# A helical minibinder and its interface with ScmD

The starting design was a 93-residue minibinder that laid its third and fourth helices against its target, the bacterial SynChlorMet cassette protein ScmD. All the structures and binding effects that follow were computed, and none was tested at the bench.

Target sequence: MIVMTTNGENIANPQLKPLANTLIVLREDYDDWAILFNPDDGQSFVLNPVSVFIWKRLDGKHTASDMVSEIRNRFLEVPEHAEASVRVFMEALIDRGYAGCEVL

Starting binder: SNKEARLEVVKELKEKFEEEREKKGKDSEEYDKVEKRLDFLLDLIENPKEDNEKFWNKVLGLFEGFAVEAAAYVDEPEVALEFMKKFREVIKN

The predicted pose of the binder on its target:
Amino acid sequence: MIVMTTNGENIANPQLKPLANTLIVLREDYDDWAILFNPDDGQSFVLNPVSVFIWKRLDGKHTASDMVSEIRNRFLEVPEHAEASVRVFMEALIDRGYAGCEVL
Amino acid sequence: SNKEARLEVVKELKEKFEEEREKKGKDSEEYDKVEKRLDFLLDLIENPKEDNEKFWNKVLGLFEGFAVEAAAYVDEPEVALEFMKKFREVIKN
Repeated sequence: MIVMTTNGENIANPQLKPLANTLIVLREDYDDWAILFNPDDGQSFVLNPVSVFIWKRLDGKHTASDMVSEIRNRFLEVPEHAEASVRVFMEALIDRGYAGCEVL
Repeated sequence: SNKEARLEVVKELKEKFEEEREKKGKDSEEYDKVEKRLDFLLDLIENPKEDNEKFWNKVLGLFEGFAVEAAAYVDEPEVALEFMKKFREVIKN
């Protein structure tokens, strides 16, 4: 059973392994950004290429640290605070109900 | 007003990002992209083409996505979550 945490006041637990909500539609438009779209309420969330890469790996098996390792292997310039920023992204998605975590 | 409150939150995020950019002394294409996106958002709020729920949901999605993007370039990325909460509040009104 997956239980979504709704309290994002702290940076997410570094051991979280979020699972993407299958109701959310990824639309990869032109240029260097894409959209996550919730057809139930019409809300959207804008992604850059790194965020698209992360979204596609939200399978319940990757922590933020795991993601950063893969990002460093795939992208040339990785920001200094990459792990914390990935956790911020994961928390934002969890707050939106676009992803969830197994609690037990 | 709602417009002024919404503009203020975006301006605060932009100021935080600019402070971090100046502190790091970097002038890169990635920093330029973030600033252009925040400027685009300011213009969109200043000159809205629509005033309905669908339009403001799109603006919220732009803001939160850009805030996450900006978080990669600041010393304390978690402040982006605070900006997202603030913007949600001013979008509701």

On helix 3, the binder's Gly61 made a backbone hydrogen bond with Val46 in a target strand, and Leu62 rested on the same valine. Glu64 lay against target Phe45 and formed a salt bridge with target Arg96. Val68 met target Phe89, Glu69 hydrogen-bonded to target Asn48, and Ala72 and Tyr73 leaned on target Pro79. Beyond a short loop, the binder's Pro77, Leu81 and Met84 followed a target helix.

In each round, swaps were made in the parent, meaning the best design up to that point. Residues are the binder's unless identified as the target's.

## The faces of helices 3 and 4

The first round combined p.Asn47Glu, p.Glu64Asp, p.Gly65Ser and p.Val68Phe, and our calculations indicated that they strongly disfavored complex formation. No reliable placement of the binder emerged. Aspartate may have been too short to reach target Arg96, and phenylalanine too large for valine's place against target Phe89. Serine also added bulk near the target strand, so the blame could not be assigned.

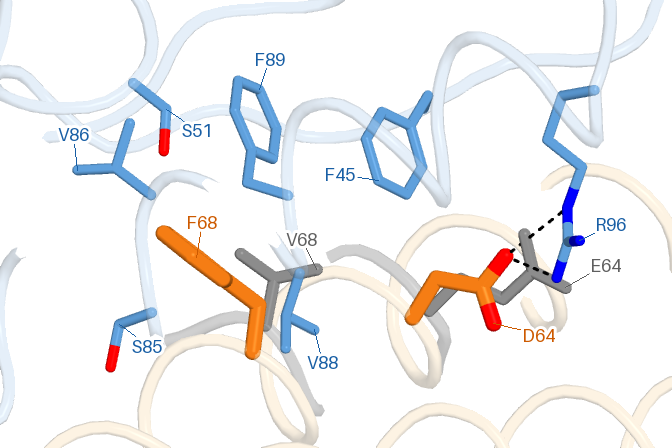
The binder's p.Val68Phe and p.Glu64Asp with target Phe45, Phe89 and Arg96, showing old side chains in gray, new ones in orange and target residues in blue. Each close-up shows one of several predicted models, with close polar atoms joined by dashes; some don't hold up in repeat predictions, and the text doesn't count them.

For the variant with p.Glu82Gly and p.Lys85Arg, predicted affinity decreased sharply. Glu82 had made no lasting contact and Lys85 had only grazed target Gly8, yet the binding mode became uncertain. The contacts did not explain this, although a flexible glycine could have destabilized helix 4.

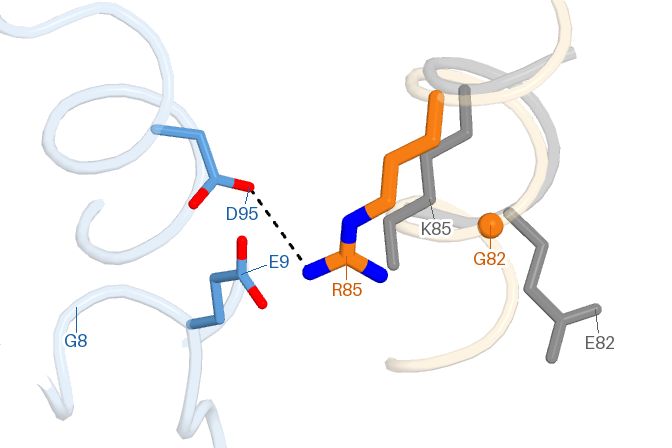
The swaps p.Lys85Arg and p.Glu82Gly with target Gly8, Glu9 and Asp95.

Together, p.Val68Ala, p.Ala72Trp, p.Met84Arg and p.Arg88Lys left predicted affinity about where it was. The binder shifted, and Trp72 reached beyond target Pro79 to the target's Val50, Ile71, Val78, Ala82 and Ser85. Arg84 gained a salt bridge with target Asp95. However, Ala68 no longer reached target Phe89, and Tyr73 left target Pro79. Gains and losses may have canceled, and the parent was retained.

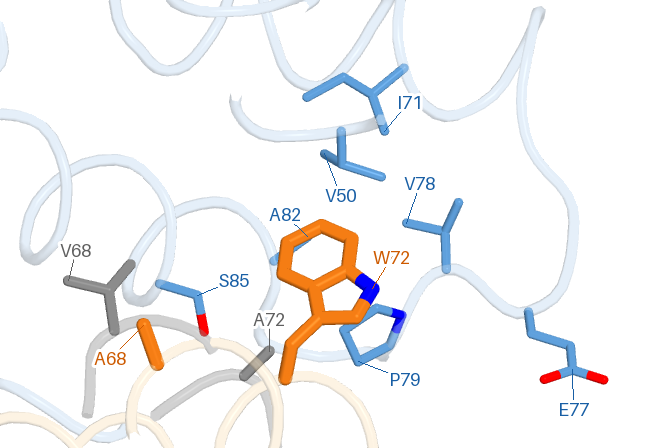
The swaps p.Ala72Trp and p.Val68Ala with target Val50, Ile71, Pro79 and Ser85.

Next came p.Lys11Glu, p.Asn52Asp, p.Ala72Trp and p.Ala80Leu, which disfavored complex formation in our calculations. Tryptophan again filled that largely nonpolar pocket, while the other new side chains made no stable contact. New backbone hydrogen bonds formed near the pocket, but Gly61 lost its bond to target Val46 and Glu69 its bond to target Asn48. A looser hold along the strand may have outweighed the added packing.

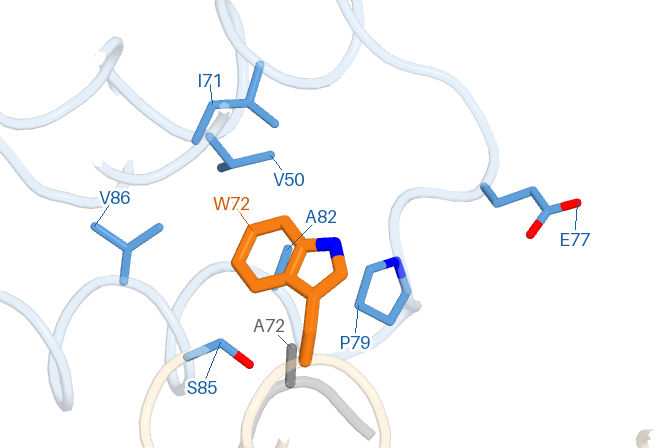
The swap p.Ala72Trp among target Val50, Ile71, Pro79, Ala82 and Val86.

With p.Ala80Ile alone, predicted affinity decreased. Alanine had brushed target Val88, but the larger isoleucine held no contact. Ala71 now met that valine, while Pro77 lost target His81. The branched side chain may have altered how the helices sat in this parent.

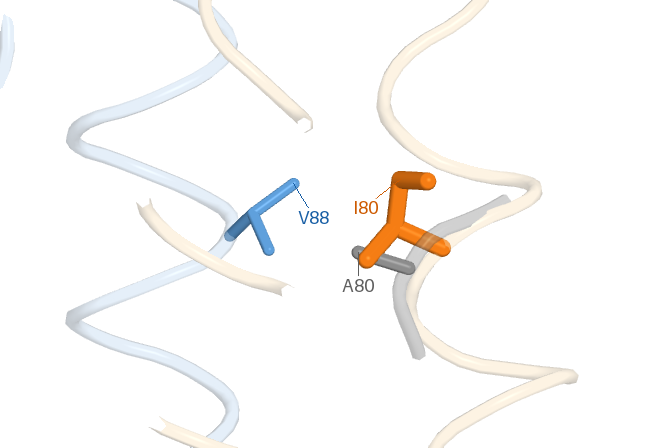
The swap p.Ala80Ile beside target Val88.

Pairing p.Leu38Phe with p.Ala80Leu compromised modeled affinity. Position 38 stayed off the interface, and Leu80 gave up alanine's light touch on target Val88. Ala71 gained contact with target Ser85, but Glu69's hydrogen bond to target Asn48 disappeared. Neither enlarged side chain engaged the target, so any effect was probably indirect.

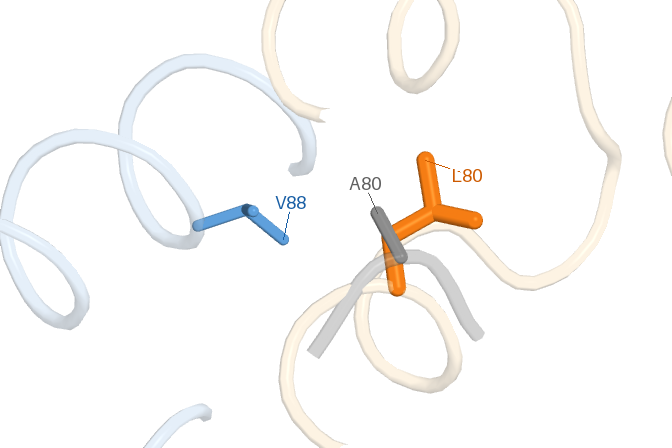
The swap p.Ala80Leu beside target Val88.

## Charged positions around the interface

Our calculations indicated that p.Lys36Glu favored complex formation, and this variant became the parent. Neither residue at this helix 2 position made a lasting target contact, and Glu69 lost its hydrogen bond to target Asn48, so the contacts offered no explanation. The charge reversal might have acted through longer-range electrostatics or the binder's own fold.

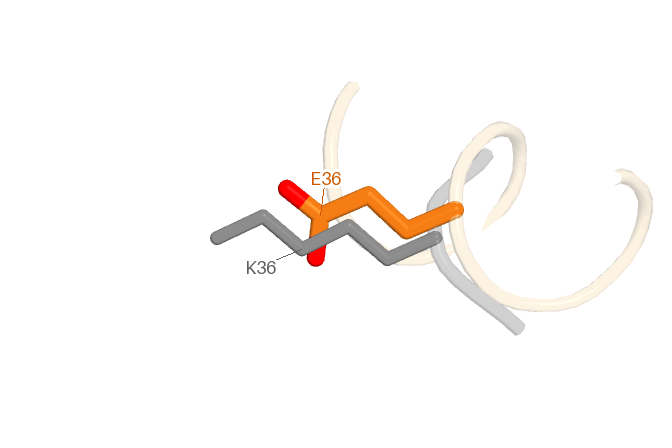
The swap p.Lys36Glu, with no target residue close enough to draw.

The predicted affinity of the variant carrying p.Leu62Glu, p.Glu64Lys, p.Asp75Leu and p.Pro77Glu fell steeply. It could not be placed with confidence, but the old contacts suggested reasons. A charge replaced the leucine against target Val46, and lysine turned the attraction to target Arg96 into likely repulsion. Leu75 could not reproduce aspartate's hydrogen bond to target His81, and the proline ring resting on the target's His81, Ala84 and Ser85 was gone.

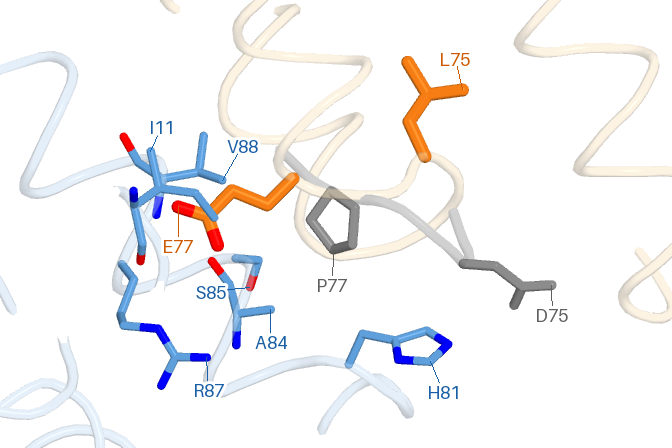
The swaps p.Pro77Glu and p.Asp75Leu, laid onto the parent's pose, with target His81, Ala84 and Ser85.

The pair p.Glu69Gln and p.Arg88Lys severely compromised predicted affinity. In this parent, Glu69 lay against target Trp33, and Arg88 sat near the similarly charged target Arg96. Both swaps were chemically mild, yet no convincing complex formed. Removing the charge at position 69 was the likelier cause, since Lys88 had appeared in a neutral combination earlier, but the contacts gave no clear reason.

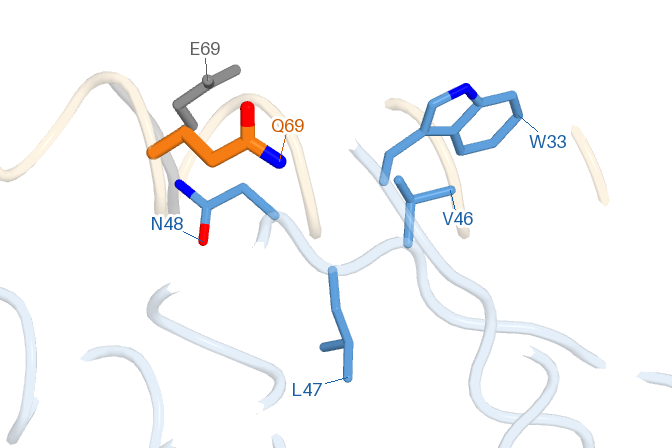
The swap p.Glu69Gln with target Trp33, Val46, Leu47 and Asn48.

On its own, p.Glu78Leu was calculated to disfavor complex formation. Glutamate had skimmed the target's Ile11 and Val88, and leucine settled more firmly on that isoleucine, so packing did not account for the decline. Acidic residues often stabilize the first turn of a helix, and Glu78 may have done so for helix 4.

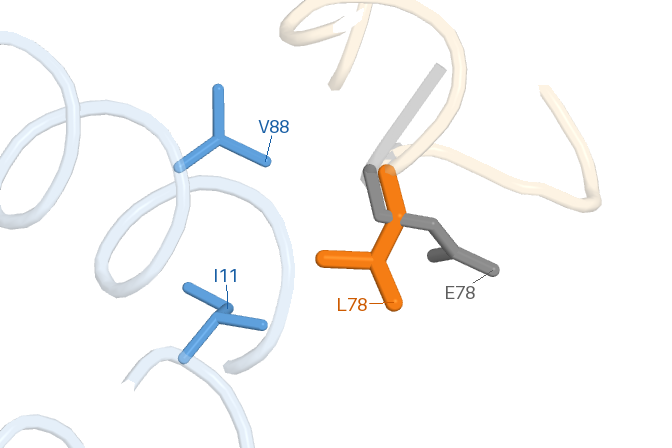
The swap p.Glu78Leu with target Ile11 and Val88.

## Along helix 3 and into the loop

With p.Leu60Tyr, p.Ala71Asp, p.Asp75Phe and p.Ala80Trp, predicted affinity decreased greatly. The model found no dependable binding mode. Ala71 had sat close to the target's Ser85 and Val88, where a partly buried carboxylate could be costly. Phenylalanine removed the side chain that hydrogen-bonded to target His81, and the rings at positions 60 and 80 added bulk where contact had been light. Any of these could have contributed.

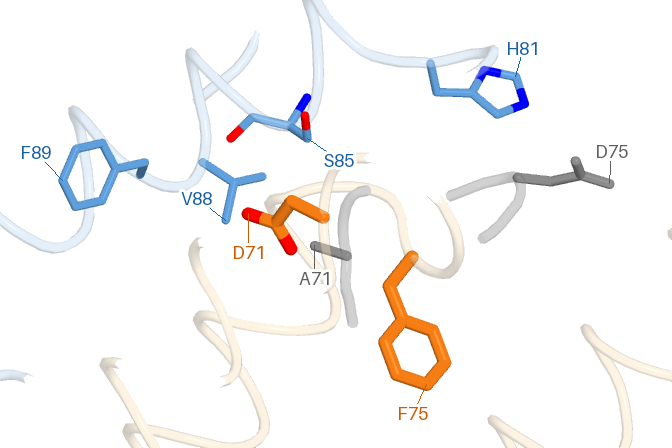
The swaps p.Asp75Phe and p.Ala71Asp, laid onto the parent's pose, with target His81, Ser85, Val88 and Phe89.

The single swap p.Gly65Phe badly compromised modeled affinity, leaving the binder's position unresolved. Glycine had only brushed the target's Phe45 and Val46, but its lack of a side chain probably let helix 3 approach the strand. That reading also fitted the first round, which included serine here. A faint contact can mark a place with no room to spare.

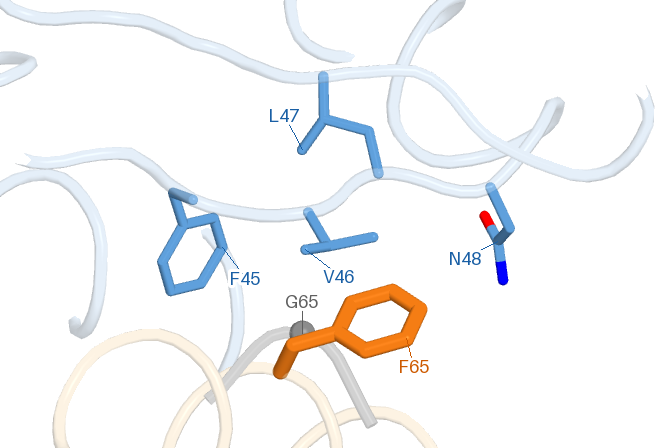
The swap p.Gly65Phe with target Phe45, Val46, Leu47 and Asn48.

Our calculations indicated that p.Glu18Arg, the reversion p.Glu36Lys, p.Ala72Trp and p.Ala80Met were together about neutral, so the parent stayed. Only Trp72 among them engaged the target, filling its pocket and making a backbone hydrogen bond to target His81. Lys33 gained a salt bridge with target Asp32, while Tyr73, Asp75 and Leu81 lost contacts. Giving up Glu36 may have masked a benefit from tryptophan.

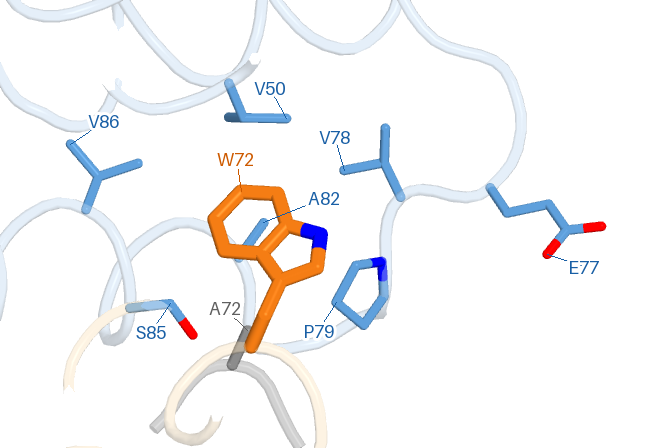
The swap p.Ala72Trp with target Val50, Pro79, Ala82, Ser85 and Val86.

## Helix 4 and the neighboring pocket

For the variant with p.Val74Phe and p.Arg88Leu, predicted affinity dropped heavily. Phenylalanine in the loop touched target His81 as lightly as valine had. Leu88 removed a positive charge near target Arg96 but made no contact of its own. Glu64 gained packing against that arginine, whereas Asp75 lost its hydrogen bond to target His81 and Leu81 left target Ala92. These modest changes did not fully explain so large a drop.

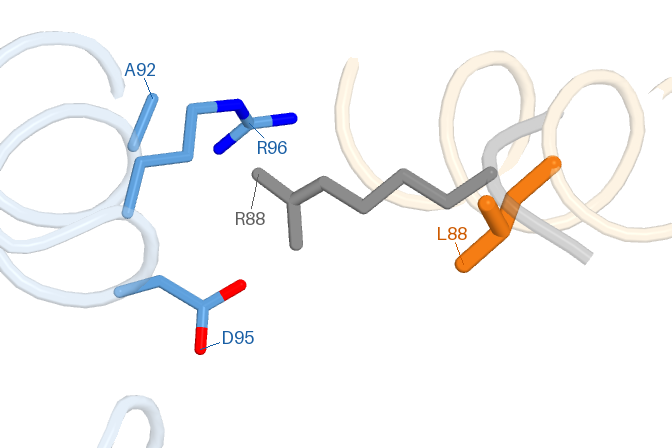
The swap p.Arg88Leu with target Ala92, Asp95 and Arg96.

Combining p.Leu60His, p.Val74Phe, p.Leu81Asn and p.Arg88Met greatly compromised predicted affinity, and no trustworthy complex was obtained. Leu81 had been the most engaged of these residues, nestled against the target's Ile11, Val88, Glu91 and Ala92. Polar asparagine probably suited that patch poorly, although positions 74 and 88 had also changed in the previous loss.

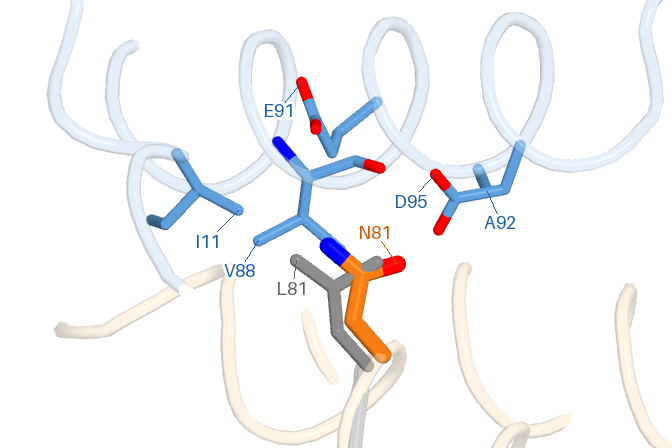
The swap p.Leu81Asn, laid onto the parent's pose, with target Ile11, Val88, Glu91 and Ala92.

In our calculations, p.Lys58Leu, p.Phe66Tyr, p.Ala72Trp and p.Met84Ile favored complex formation, and all were carried forward. Where alanine had met only target Pro79, Trp72 also engaged the target's Val50, Ile71, Ala82, Ser85 and Val86, and Ala71's backbone hydrogen-bonded to target Ser85. The other new side chains made only glancing contacts, with position 66 leaving target Trp33. Tryptophan was the most visible gain, but it was never tried alone, and its earlier combinations had been neutral or worse.

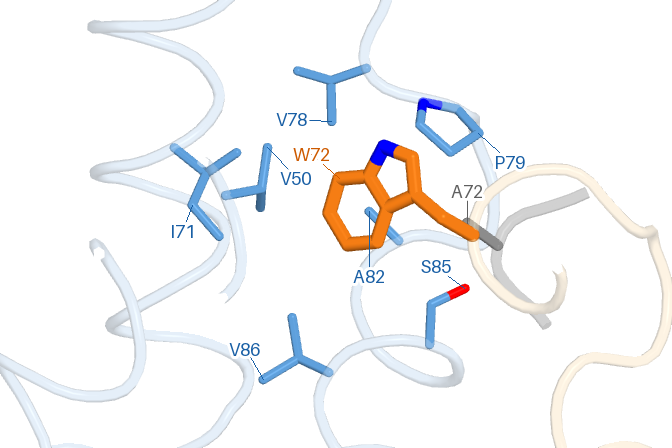
The swap p.Ala72Trp with target Val50, Ile71, Pro79, Ala82, Ser85 and Val86.

With p.Ala80Ile and p.Lys85Arg, predicted affinity increased, and both swaps were kept. Lys85 had lacked a stable partner, whereas Arg85 formed salt bridges with the target's Glu91 and Asp95, a job suited to its broad guanidinium group. Arg88 now hydrogen-bonded to the backbone of target Ala92 and lay against target Asp95, and Val68 reached target Phe45. Ile80 made no lasting contact. Each swap had appeared in an earlier loss, so their value apparently depended on each other or on the surrounding sequence.

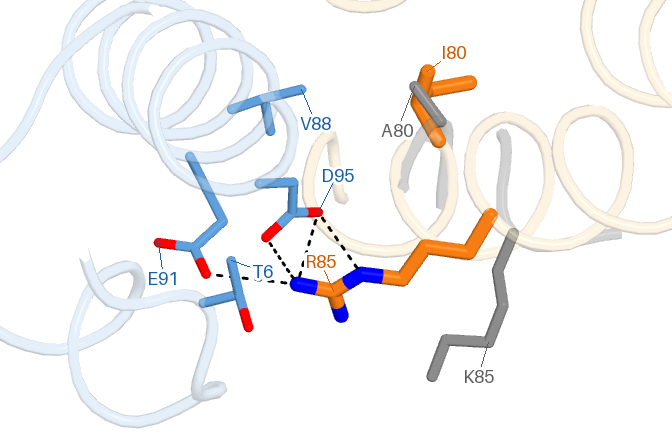
The swaps p.Lys85Arg and p.Ala80Ile with target Val88, Glu91 and Asp95.

## The interface as a whole

That variant was the best overall, with a confidently modeled interface and predicted binding far better than at the start. It carried p.Lys36Glu, p.Lys58Leu, p.Phe66Tyr, p.Ala72Trp, p.Ala80Ile, p.Met84Ile and p.Lys85Arg.

Final binder: SNKEARLEVVKELKEKFEEEREKKGKDSEEYDKVEERLDFLLDLIENPKEDNEKFWNLVLGLFEGYAVEAAWYVDEPEVILEFIRKFREVIKN

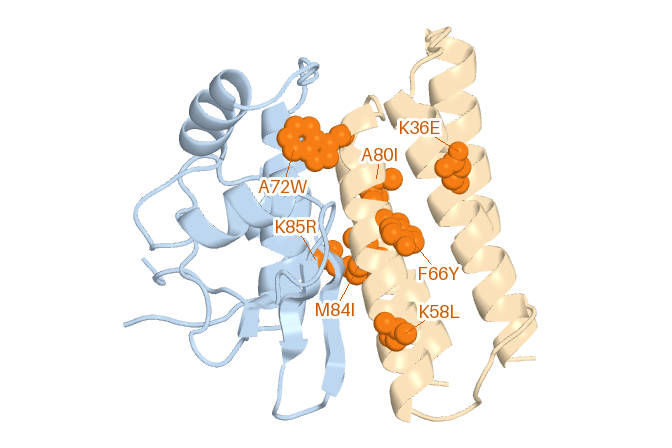
The final complex, with the target in pale blue, the binder in pale orange and side chains that differ from the start as orange spheres.

Along the target's strand, the predictions favored a close-fitting helix, with Gly61 bonded to the backbone of target Val46, nonpolar Leu62 beside it, and glycine at position 65. They favored keeping glutamate at 64 for target Arg96 and a modest hydrophobic side chain at 68 for the target's Phe45 and Phe89. With suitable accompanying swaps, they favored tryptophan at 72 in the pocket beside target Pro79.

Along the target's helix, the favored arrangement used Pro77 and Leu81 for packing, then arginines at 85 and 88 for the acidic patch formed by target Glu91 and Asp95. Away from direct contact, glutamate was preferred to lysine at 36.

The predictions argued against bulk at 65 and leucine at 78, while a larger residue at 80 depended on context. More tentatively, because these swaps came in groups, they argued against charged or polar side chains at 62, 71 and 81, a positive charge at 64, loss of the charge at 69, phenylalanine at 74, and glycine within helix 4.